User: A phenylalanine sits among leucines and an arginine on a helical face of my target, a DUF3850 domain-containing protein from Bacillaceae. What does a minibinder need to fit there?

Target: MDFITREEAQEALKRGERVLFHYQGKSTEVTLDTDLNDLRDAFLAKFLTIDDVVNGKYSILRCHELKVCPEYFETLEKRIKTFEIRKNDRDFHIGDVLILKEFDPETNNYTGRTVERKVTYITNFAQQEGYVVMSIV

Starting binder: SSEVEGLTEPERQRKIKEKEARLDTLIAQVKSARRKRAAARDKGPYEAEIAPLIFQFLETLPQLIALLAAQ

Predicted starting complex, target first:
């Protein structure tokens, strides 16, 4: 996990990047659009009984845009397909977000449909060199 | 933490109210800046206004939690 300073996190947020706030062994995502009331309510509910105050840490949420043909996009959207097999050209990690964009190769265009999934497990077992299987939720 | 050590109950309650008010102010400032951003062609100045406010909120929130957890 690559932690960054508060100042670096502020600059990342200004650039439109998604930032993780790590506190008490858990993390939450923060963007320019995060609902701060919801964030406060969730934190109070989760951490009210904790005796020690620990300063939070920051990281940038790693996001990867991936093209998905329409046939497979439907199964991903319905959560029937819960994995992705990809060449690991992005150095994928557990905790990364996949932004799965429906792309129609016949029209050479994105359709506008998108789903977002989080990588929960990665293995290269029994794969061709350079390929990984990722569990996604 | 040292911020909450040695506080009397009235002092602790006063600090809780201060932190709650601080968080409410930050929320209101962010909401105001977001409305301005939505109306503006150039989003940059408002994004630069919003980002520090979010992180001030994230600094203040653990302080409130520590005060609420103390006896």
């Amino acid at each position: 996990m690559d932690f960054i300073t508060r100042e670096e996190a502020q600059e990342a947020l200004k650039r439109g990047e998604r930032v993780l706030f790590h506190y008490q062994g858990k993390s939450t995502e923060v963007t320019l659009d995060t609902d701060l009331n919801d964030l406060r309510d969730a934190f109070l509910a989760k951490f009210l009984t904790i005796d020690d105050v620990v300063n939070g840490k920051y990281s940038i949420l790693r996001c990867h845009e991936l093209k998905v043909c329409p046939e497979y996009f439907e199964t991903l959207e319905k959560r029937i397909k819960t994995f992705e097999i990809r060449k690991n050209d992005r150095d994928f990690h557990i905790g990364d977000v996949l932004i799965l964009k429906e792309f129609d190769p016949e029209t050479n265009n994105y359709t506008g449909r998108t789903v977002e999934r989080k990588v929960t497990y990665i293995t290269n077992f029994a794969q061709q060199e350079g390929y990984v299987v990722m569990s996604i939720v | 933490s040292s911020e909450v050590e040695g506080l009397t109950e009235p002092e602790r309650q006063r600090k809780i109210k201060e932190k709650e008010a601080r968080l409410d102010t930050l929320i209101a400032q962010v909401k105001s800046a977001r409305r301005k951003r939505a109306a503006a062609r150039d989003k940059g100045p408002y994004e630069a206004e919003i980002a520090p406010l979010i992180f001030q909120f994230l600094e203040t929130l653990p302080q409130l939690i520590a005060l609420l957890a103390a006896q």

Expert: That residue is the target's Phe43. The 71-residue binder lays its second helix across this largely hydrophobic face, while its first helix reaches the target's Leu36 and the loop from Leu32 to Thr34. All structures and binding outcomes here are computed, and none is measured. Each variant is compared with the baseline, the best design so far.

User: Is the binder's Arg34Phe variant an improvement over the start?

Expert: No, it's a large predicted step backward. In the first helix, Arg34 hydrogen-bonds to the backbone of target Leu32 and Thr34 and rests against Asp33 between them. A phenyl ring cannot donate those bonds, which may be why no reliable bound arrangement emerges.

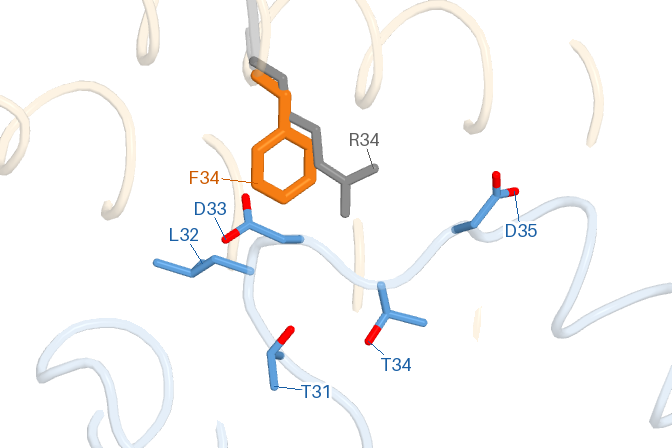
Arg34Phe is overlaid on the baseline pose near target Leu32, Asp33 and Thr34, with the old side chain gray, the new one orange and target residues blue. These views use one predicted model apiece and draw its polar contacts as dashes; the text counts only contacts that most of the models share.

User: Glu47Asn: good idea or bad idea for binding?

Expert: Good idea, predicted affinity rises. In the second helix, Glu47 touches target Leu32. Asparagine keeps that contact, leans on target Lys14 and hydrogen-bonds to its backbone, plausibly because an amide offers a donor that a carboxylate lacks. Binder Pro52 also meets target Gln10. This becomes the baseline.

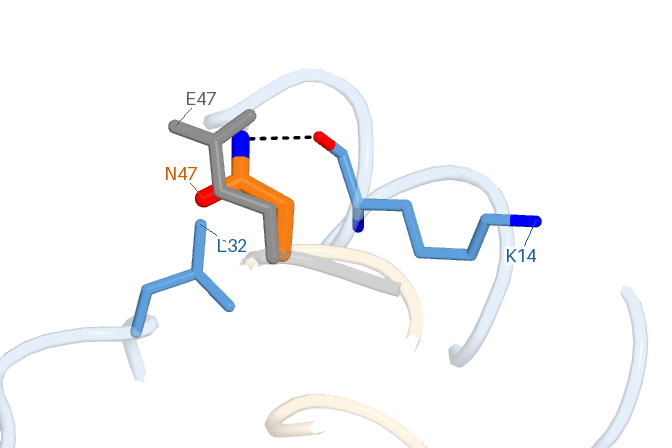
Glu47Asn is shown with target Lys14 and Leu32.

User: I need a binder at least as good as the baseline. Does Arg34Thr with Arg37Leu and Ile65Val clear that bar?

Expert: No, it's predicted to fall far short. The replacements remove Arg34's loop bonds and Arg37's salt bridge to target Asp33, and shorten a side chain lying on target Phe43 and Phe47. No dependable complex is modelled, and the blame cannot be divided.

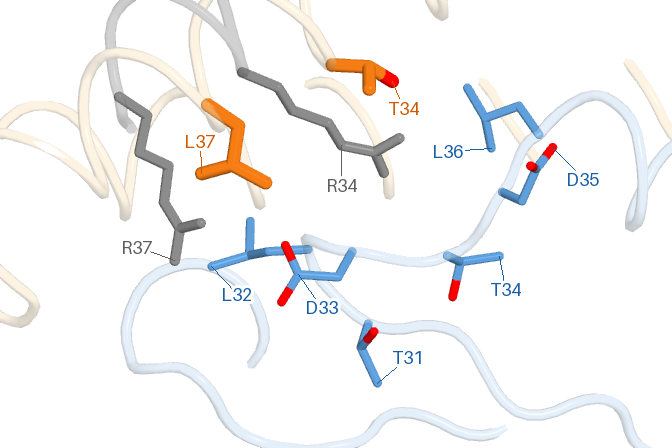
Arg34Thr and Arg37Leu are overlaid on the baseline pose beside target Leu32, Asp33 and Thr34.

User: Does Phe57Leu improve on the baseline?

Expert: No, it's a big step backward in the prediction, with no settled placement. Binder Phe57 lies against target Leu36, Leu39 and Arg40. Leucine is also hydrophobic, so the ring's size or flat shape probably matters.

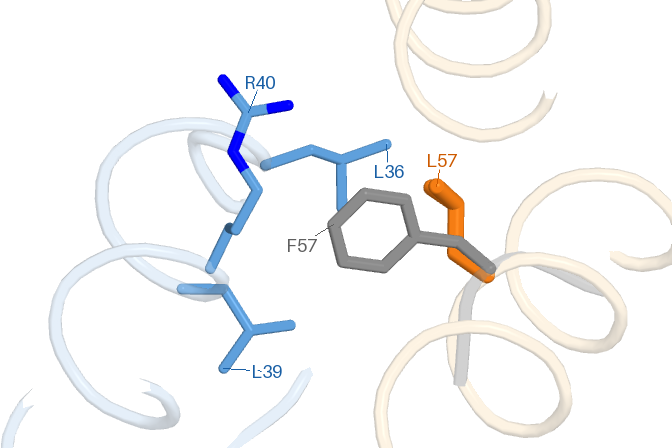
Phe57Leu is superimposed on the baseline pose with target Leu36, Leu39 and Arg40.

User: Arg34Val, Phe57Arg and Leu68Arg: good idea or bad?

Expert: Bad idea; predicted binding drops sharply, and the docking is uncertain. Valine cannot make Arg34's loop bonds, while the new arginines put charge where Phe57 meets target leucines and Leu68 meets target Phe47. Any of these could hurt.

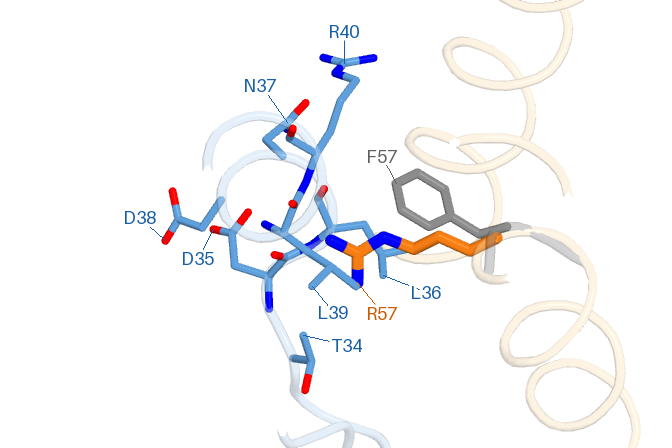
Phe57Arg is overlaid on the baseline pose near target Leu36, Leu39 and Arg40.

User: Does Val30Thr with Ala51Val and Ala66Asp at least match the baseline?

Expert: No, it's computed to fall far short, without a trustworthy pose. Binder Val30 touches target Leu36, Ala51 sits against target Leu13 and Lys14, and Ala66 meets target Val53. Added polarity at 30 and 66, or crowding at 51, could spoil these contacts.

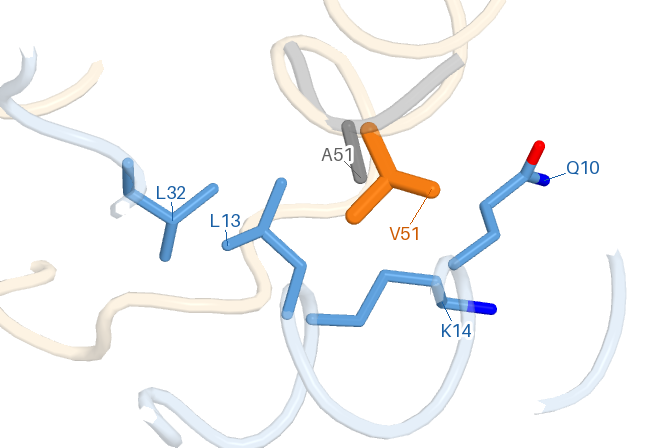
Ala51Val is laid over the baseline pose beside target Gln10, Leu13, Lys14 and Leu32.

User: Is Arg34Ile with Glu59Lys and Gln63Gly an improvement?

Expert: No, it's a major predicted setback, and no clear binding mode appears. Arg34's donors go again, and Glu59's salt bridge with target Arg6 gives way to likely repulsion. Gln63 has no steady target contact, though glycine may loosen its helix.

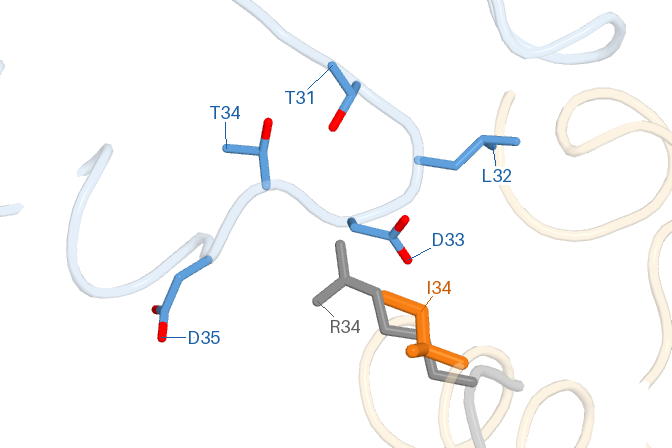
Arg34Ile is overlaid on the baseline pose along target Thr31 to Asp35.

User: Is it a good idea to combine Leu23Gln, Ile54Ser and Gln56Glu?

Expert: Bad idea; modelled binding drops steeply, leaving the placement unresolved. Leu23 and Gln56 only graze target Arg40 and Arg6, respectively, whereas Ile54 nestles against target Leu13 and Leu32. Small, polar serine is the natural suspect, but it isn't tested alone.

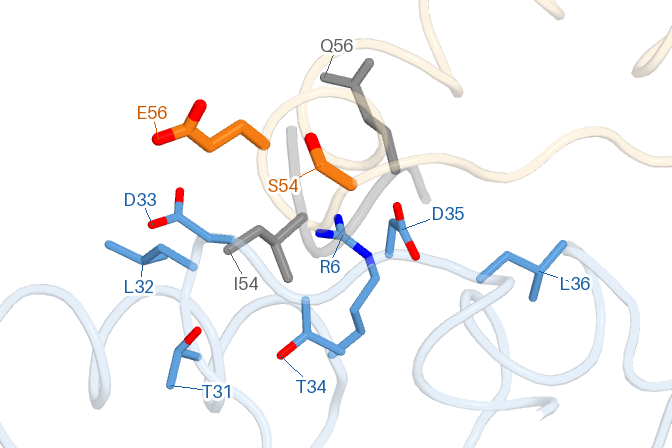
Ile54Ser and Gln56Glu are shown with target Arg6, Leu32 and Leu36.

User: Does Leu23Lys with Leu61Phe and Leu68Met clear the baseline's bar?

Expert: No, it's expected to fall well below, with no convincing complex. Lysine brings positive charge near target Arg40, phenylalanine may crowd Leu61's place against target Arg40 and Phe43, and methionine changes the side chain facing target Phe47. Their separate effects are unknown.

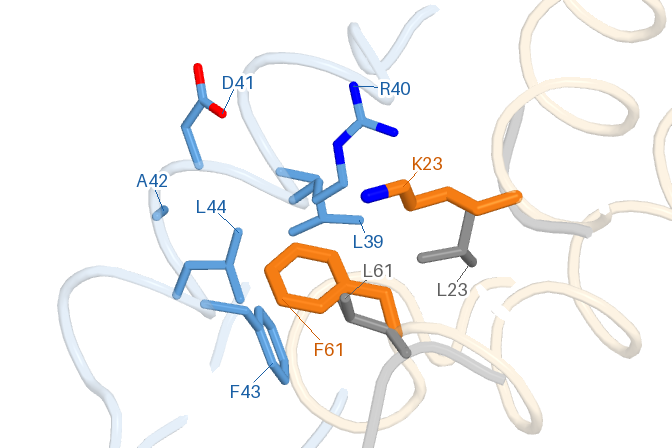
Leu61Phe and Leu23Lys are superimposed on the baseline pose near target Arg40, Phe43 and Leu44.

User: Is Asn47Asp with Ala48Asp and Leu61Ala an improvement?

Expert: No, it's predicted to be on par, so the baseline stays. Asp47 loses the backbone bond to target Lys14, but Asp48 forms a salt bridge with that lysine. Ala61 keeps target Phe43 and lets go of Arg40. Elsewhere, binder Arg37 loses its salt bridge while Ile54, Leu58 and Pro62 gain hydrophobic contacts, so gains may offset losses.

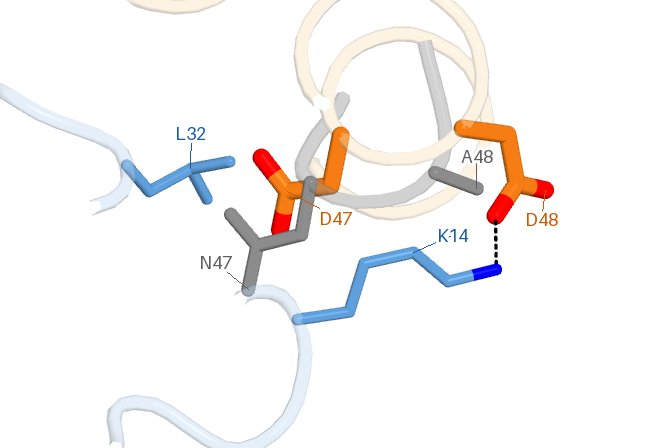
Asn47Asp and Ala48Asp appear beside target Lys14 and Leu32.

User: Phe55Leu, Leu58Ile and Ile65Lys: good idea or bad?

Expert: Good idea, computed affinity rises, and all three enter the baseline. Leu55 keeps the ring's partners, while Ile58 adds target Leu39 and Phe43 to Phe21 and Val30. Where Ile65 lies on target Phe43 and Phe47, Lys65 runs along target Phe43, Leu44 and Leu48 and bonds to the backbone of Phe43 and Lys46. Its hydrocarbon stem and amino tip seem suited to that spot, though no replacement earns sole credit. Binder Asn47 meanwhile loses its hold on target Lys14.

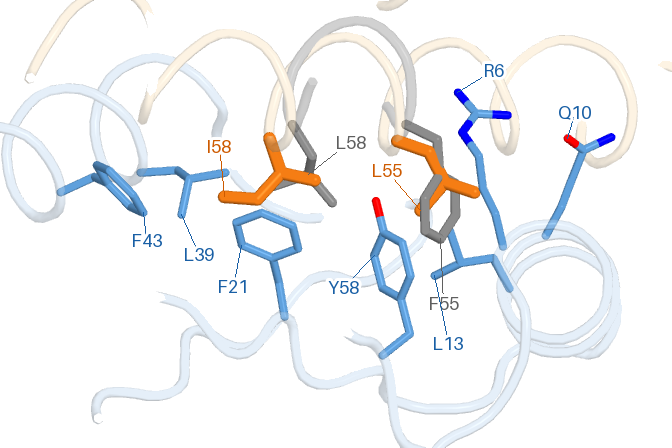
Phe55Leu and Leu58Ile are shown among target Arg6, Leu13, Phe21, Leu39 and Phe43.

User: I need to match that baseline. Does Leu55Phe with Leu61Val and Pro62Glu manage it?

Expert: Yes, and it's predicted to surpass it, so all three carry forward. The restored Phe55 touches the same target residues: Arg6, Ala9, Gln10, Leu13 and Tyr58. Val61 trades target Leu39 for Leu44. Glu62 leaves proline's aromatic neighbours for target Val53 and Val54 and a salt bridge with Arg6. That pairing, or a more regular helix without proline, may help. Binder Asn47 regains its backbone bond, while Asp24 and Arg37 lose their salt bridges.

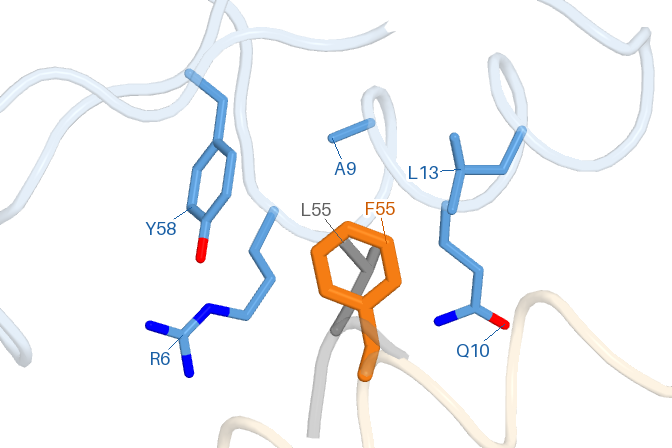
Leu55Phe is shown with target Arg6, Ala9, Gln10, Leu13 and Tyr58.

User: Does Phe57Val with Ile58Leu and Leu64His improve binding?

Expert: No, it's a large modelled step backward. Val57 loses the ring's contacts with target Leu36 and Arg40, and His64 loses target Leu44. Leu58 still reaches target Leu39 and Phe43, which suggests the trouble lies in the missing packing at 57 and 64.

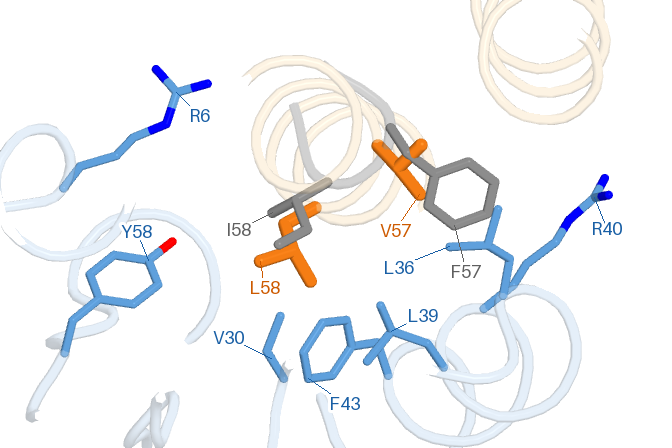
Ile58Leu and Phe57Val appear with target Leu36, Leu39, Arg40 and Phe43.

User: Ser32Gly: good idea or bad?

Expert: Neither, really. Predicted binding holds steady. This first-helix position has no lasting target contact with either residue, and the baseline keeps serine.

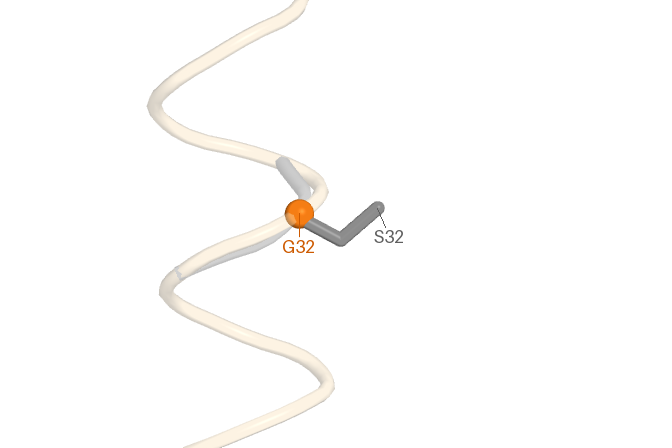
Ser32Gly is shown with no target residue close enough to draw.

User: Is Ile27Asn with Arg34Tyr and Asn47Trp at least as good as the baseline?

Expert: No, it falls far short in the prediction, which cannot place it reliably. Ile27's hydrophobic side chain against target Leu36 turns polar. Bulky rings also replace the groups bonding to the target backbone at Leu32, Thr34 and Lys14, and probably cannot reproduce their geometry.

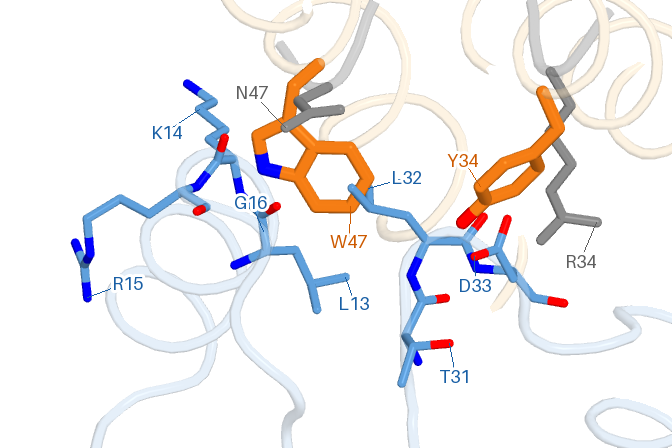
Arg34Tyr and Asn47Trp are overlaid on the baseline pose near target Lys14, Leu32 and Asp33.

User: Is Ile27His with Ala51Trp and Lys65Met an improvement?

Expert: No, predicted binding is far worse, with no well-defined pose. In the baseline, Lys65 bonds to the backbone of target Phe43, Leu44, Ala45 and Leu48, which methionine's side chain cannot do. Tryptophan may also crowd target Leu13 and Lys14, and histidine may suit target Leu36 less well than isoleucine does.

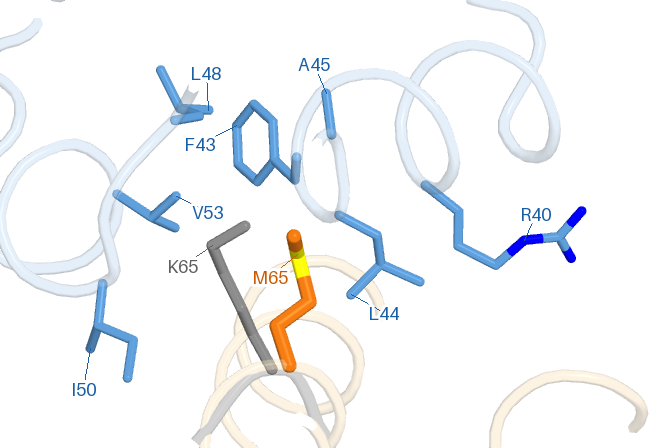
Lys65Met is laid over the baseline pose beside target Phe43, Leu44, Ala45 and Leu48.

User: Phe57Trp, Ile58Val and Leu64Met: good or bad for binding?

Expert: Bad; expected binding drops a long way. Trp57 keeps its target partners and adds Leu39, but Val58 loses that same leucine and Met64 only brushes target Leu44. Binder Ile54 also comes off target Leu13 and Leu32, although Arg37 recovers its salt bridge. Redistributing bulk may disturb the helix's overall fit.

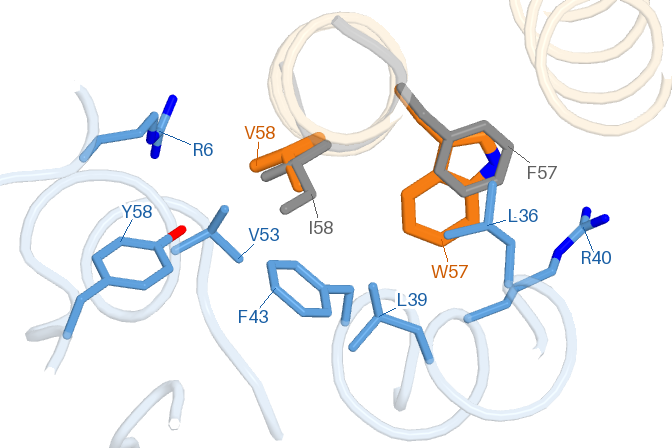
Ile58Val and Phe57Trp are shown with target Leu36, Leu39, Arg40 and Phe43.

User: Does Pro52Arg with Val61Leu and Glu62Val clear the bar?

Expert: No, it's predicted to fall short, though less severely. Pro52 rests on target Gln10 and Lys14, whereas arginine merely skims Gln10. Leu61 keeps valine's partners. Val62 moves to target Phe21 and Tyr23, giving up the Arg6 salt bridge, and binder Asn47 loses its backbone bond. Restored salt bridges from binder Asp24 and Arg37 apparently don't compensate.

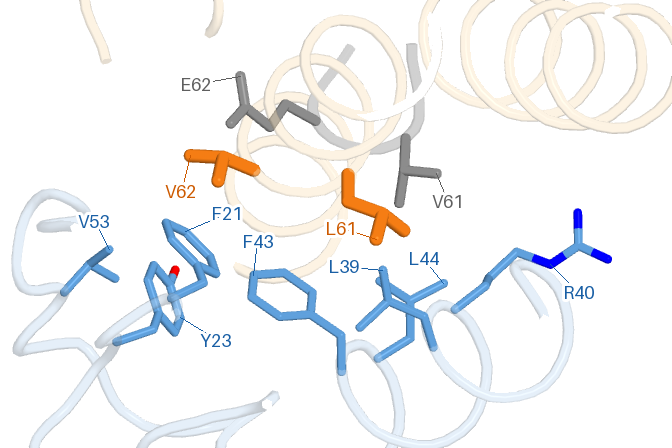
Val61Leu and Glu62Val appear with target Phe21, Tyr23, Phe43 and Leu44.

User: Which design comes out best overall?

Expert: The one carrying Glu47Asn, Leu58Ile, Leu61Val, Pro62Glu and Ile65Lys. It is predicted to bind far better than the start, with a confidently modelled interface.

Final binder: SSEVEGLTEPERQRKIKEKEARLDTLIAQVKSARRKRAAARDKGPYNAEIAPLIFQFIETVEQLKALLAAQ

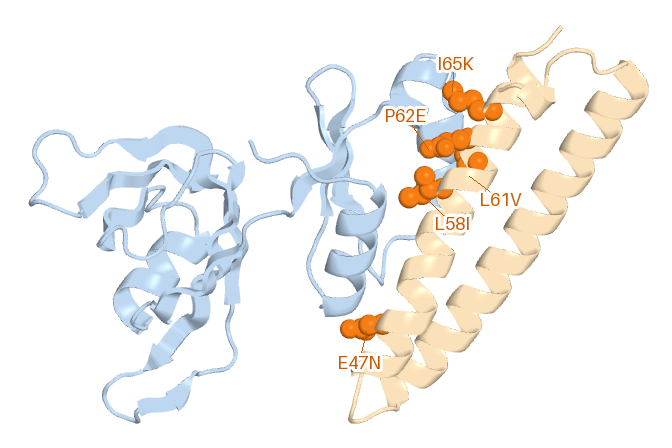
The whole final complex shows the target in pale blue and the binder in pale orange, with side chains that differ from the start as orange spheres.

User: So what does this target want from a binder?

Expert: The predictions favor a closely fitted hydrophobic middle. Binder Phe57 lies against target Leu36 and Arg40, where even leucine fares far worse. Around it, Ile54 covers target Leu13 and Leu32, Ile58 and Val61 meet target Phe43, and Leu64 meets target Leu44. Position 55 appears to accept phenylalanine or leucine.

At the edges, they favor side chains that donate hydrogen bonds to the target backbone: Arg34 at the Leu32 to Thr34 loop, Asn47 at Lys14, and Lys65 around Phe43 to Leu48. Binder Glu62 adds a charge partner for target Arg6, whereas the salt bridges from binder Asp24 and Arg37 seem dispensable. Single replacements support Arg34, Asn47 and Phe57; the rest is inferred from combinations.

The predictions disfavor replacing binder Arg34 or Phe57 and, less certainly, adding bulk at Ala51 or putting polar side chains at Ile27, Ile54 or Leu64.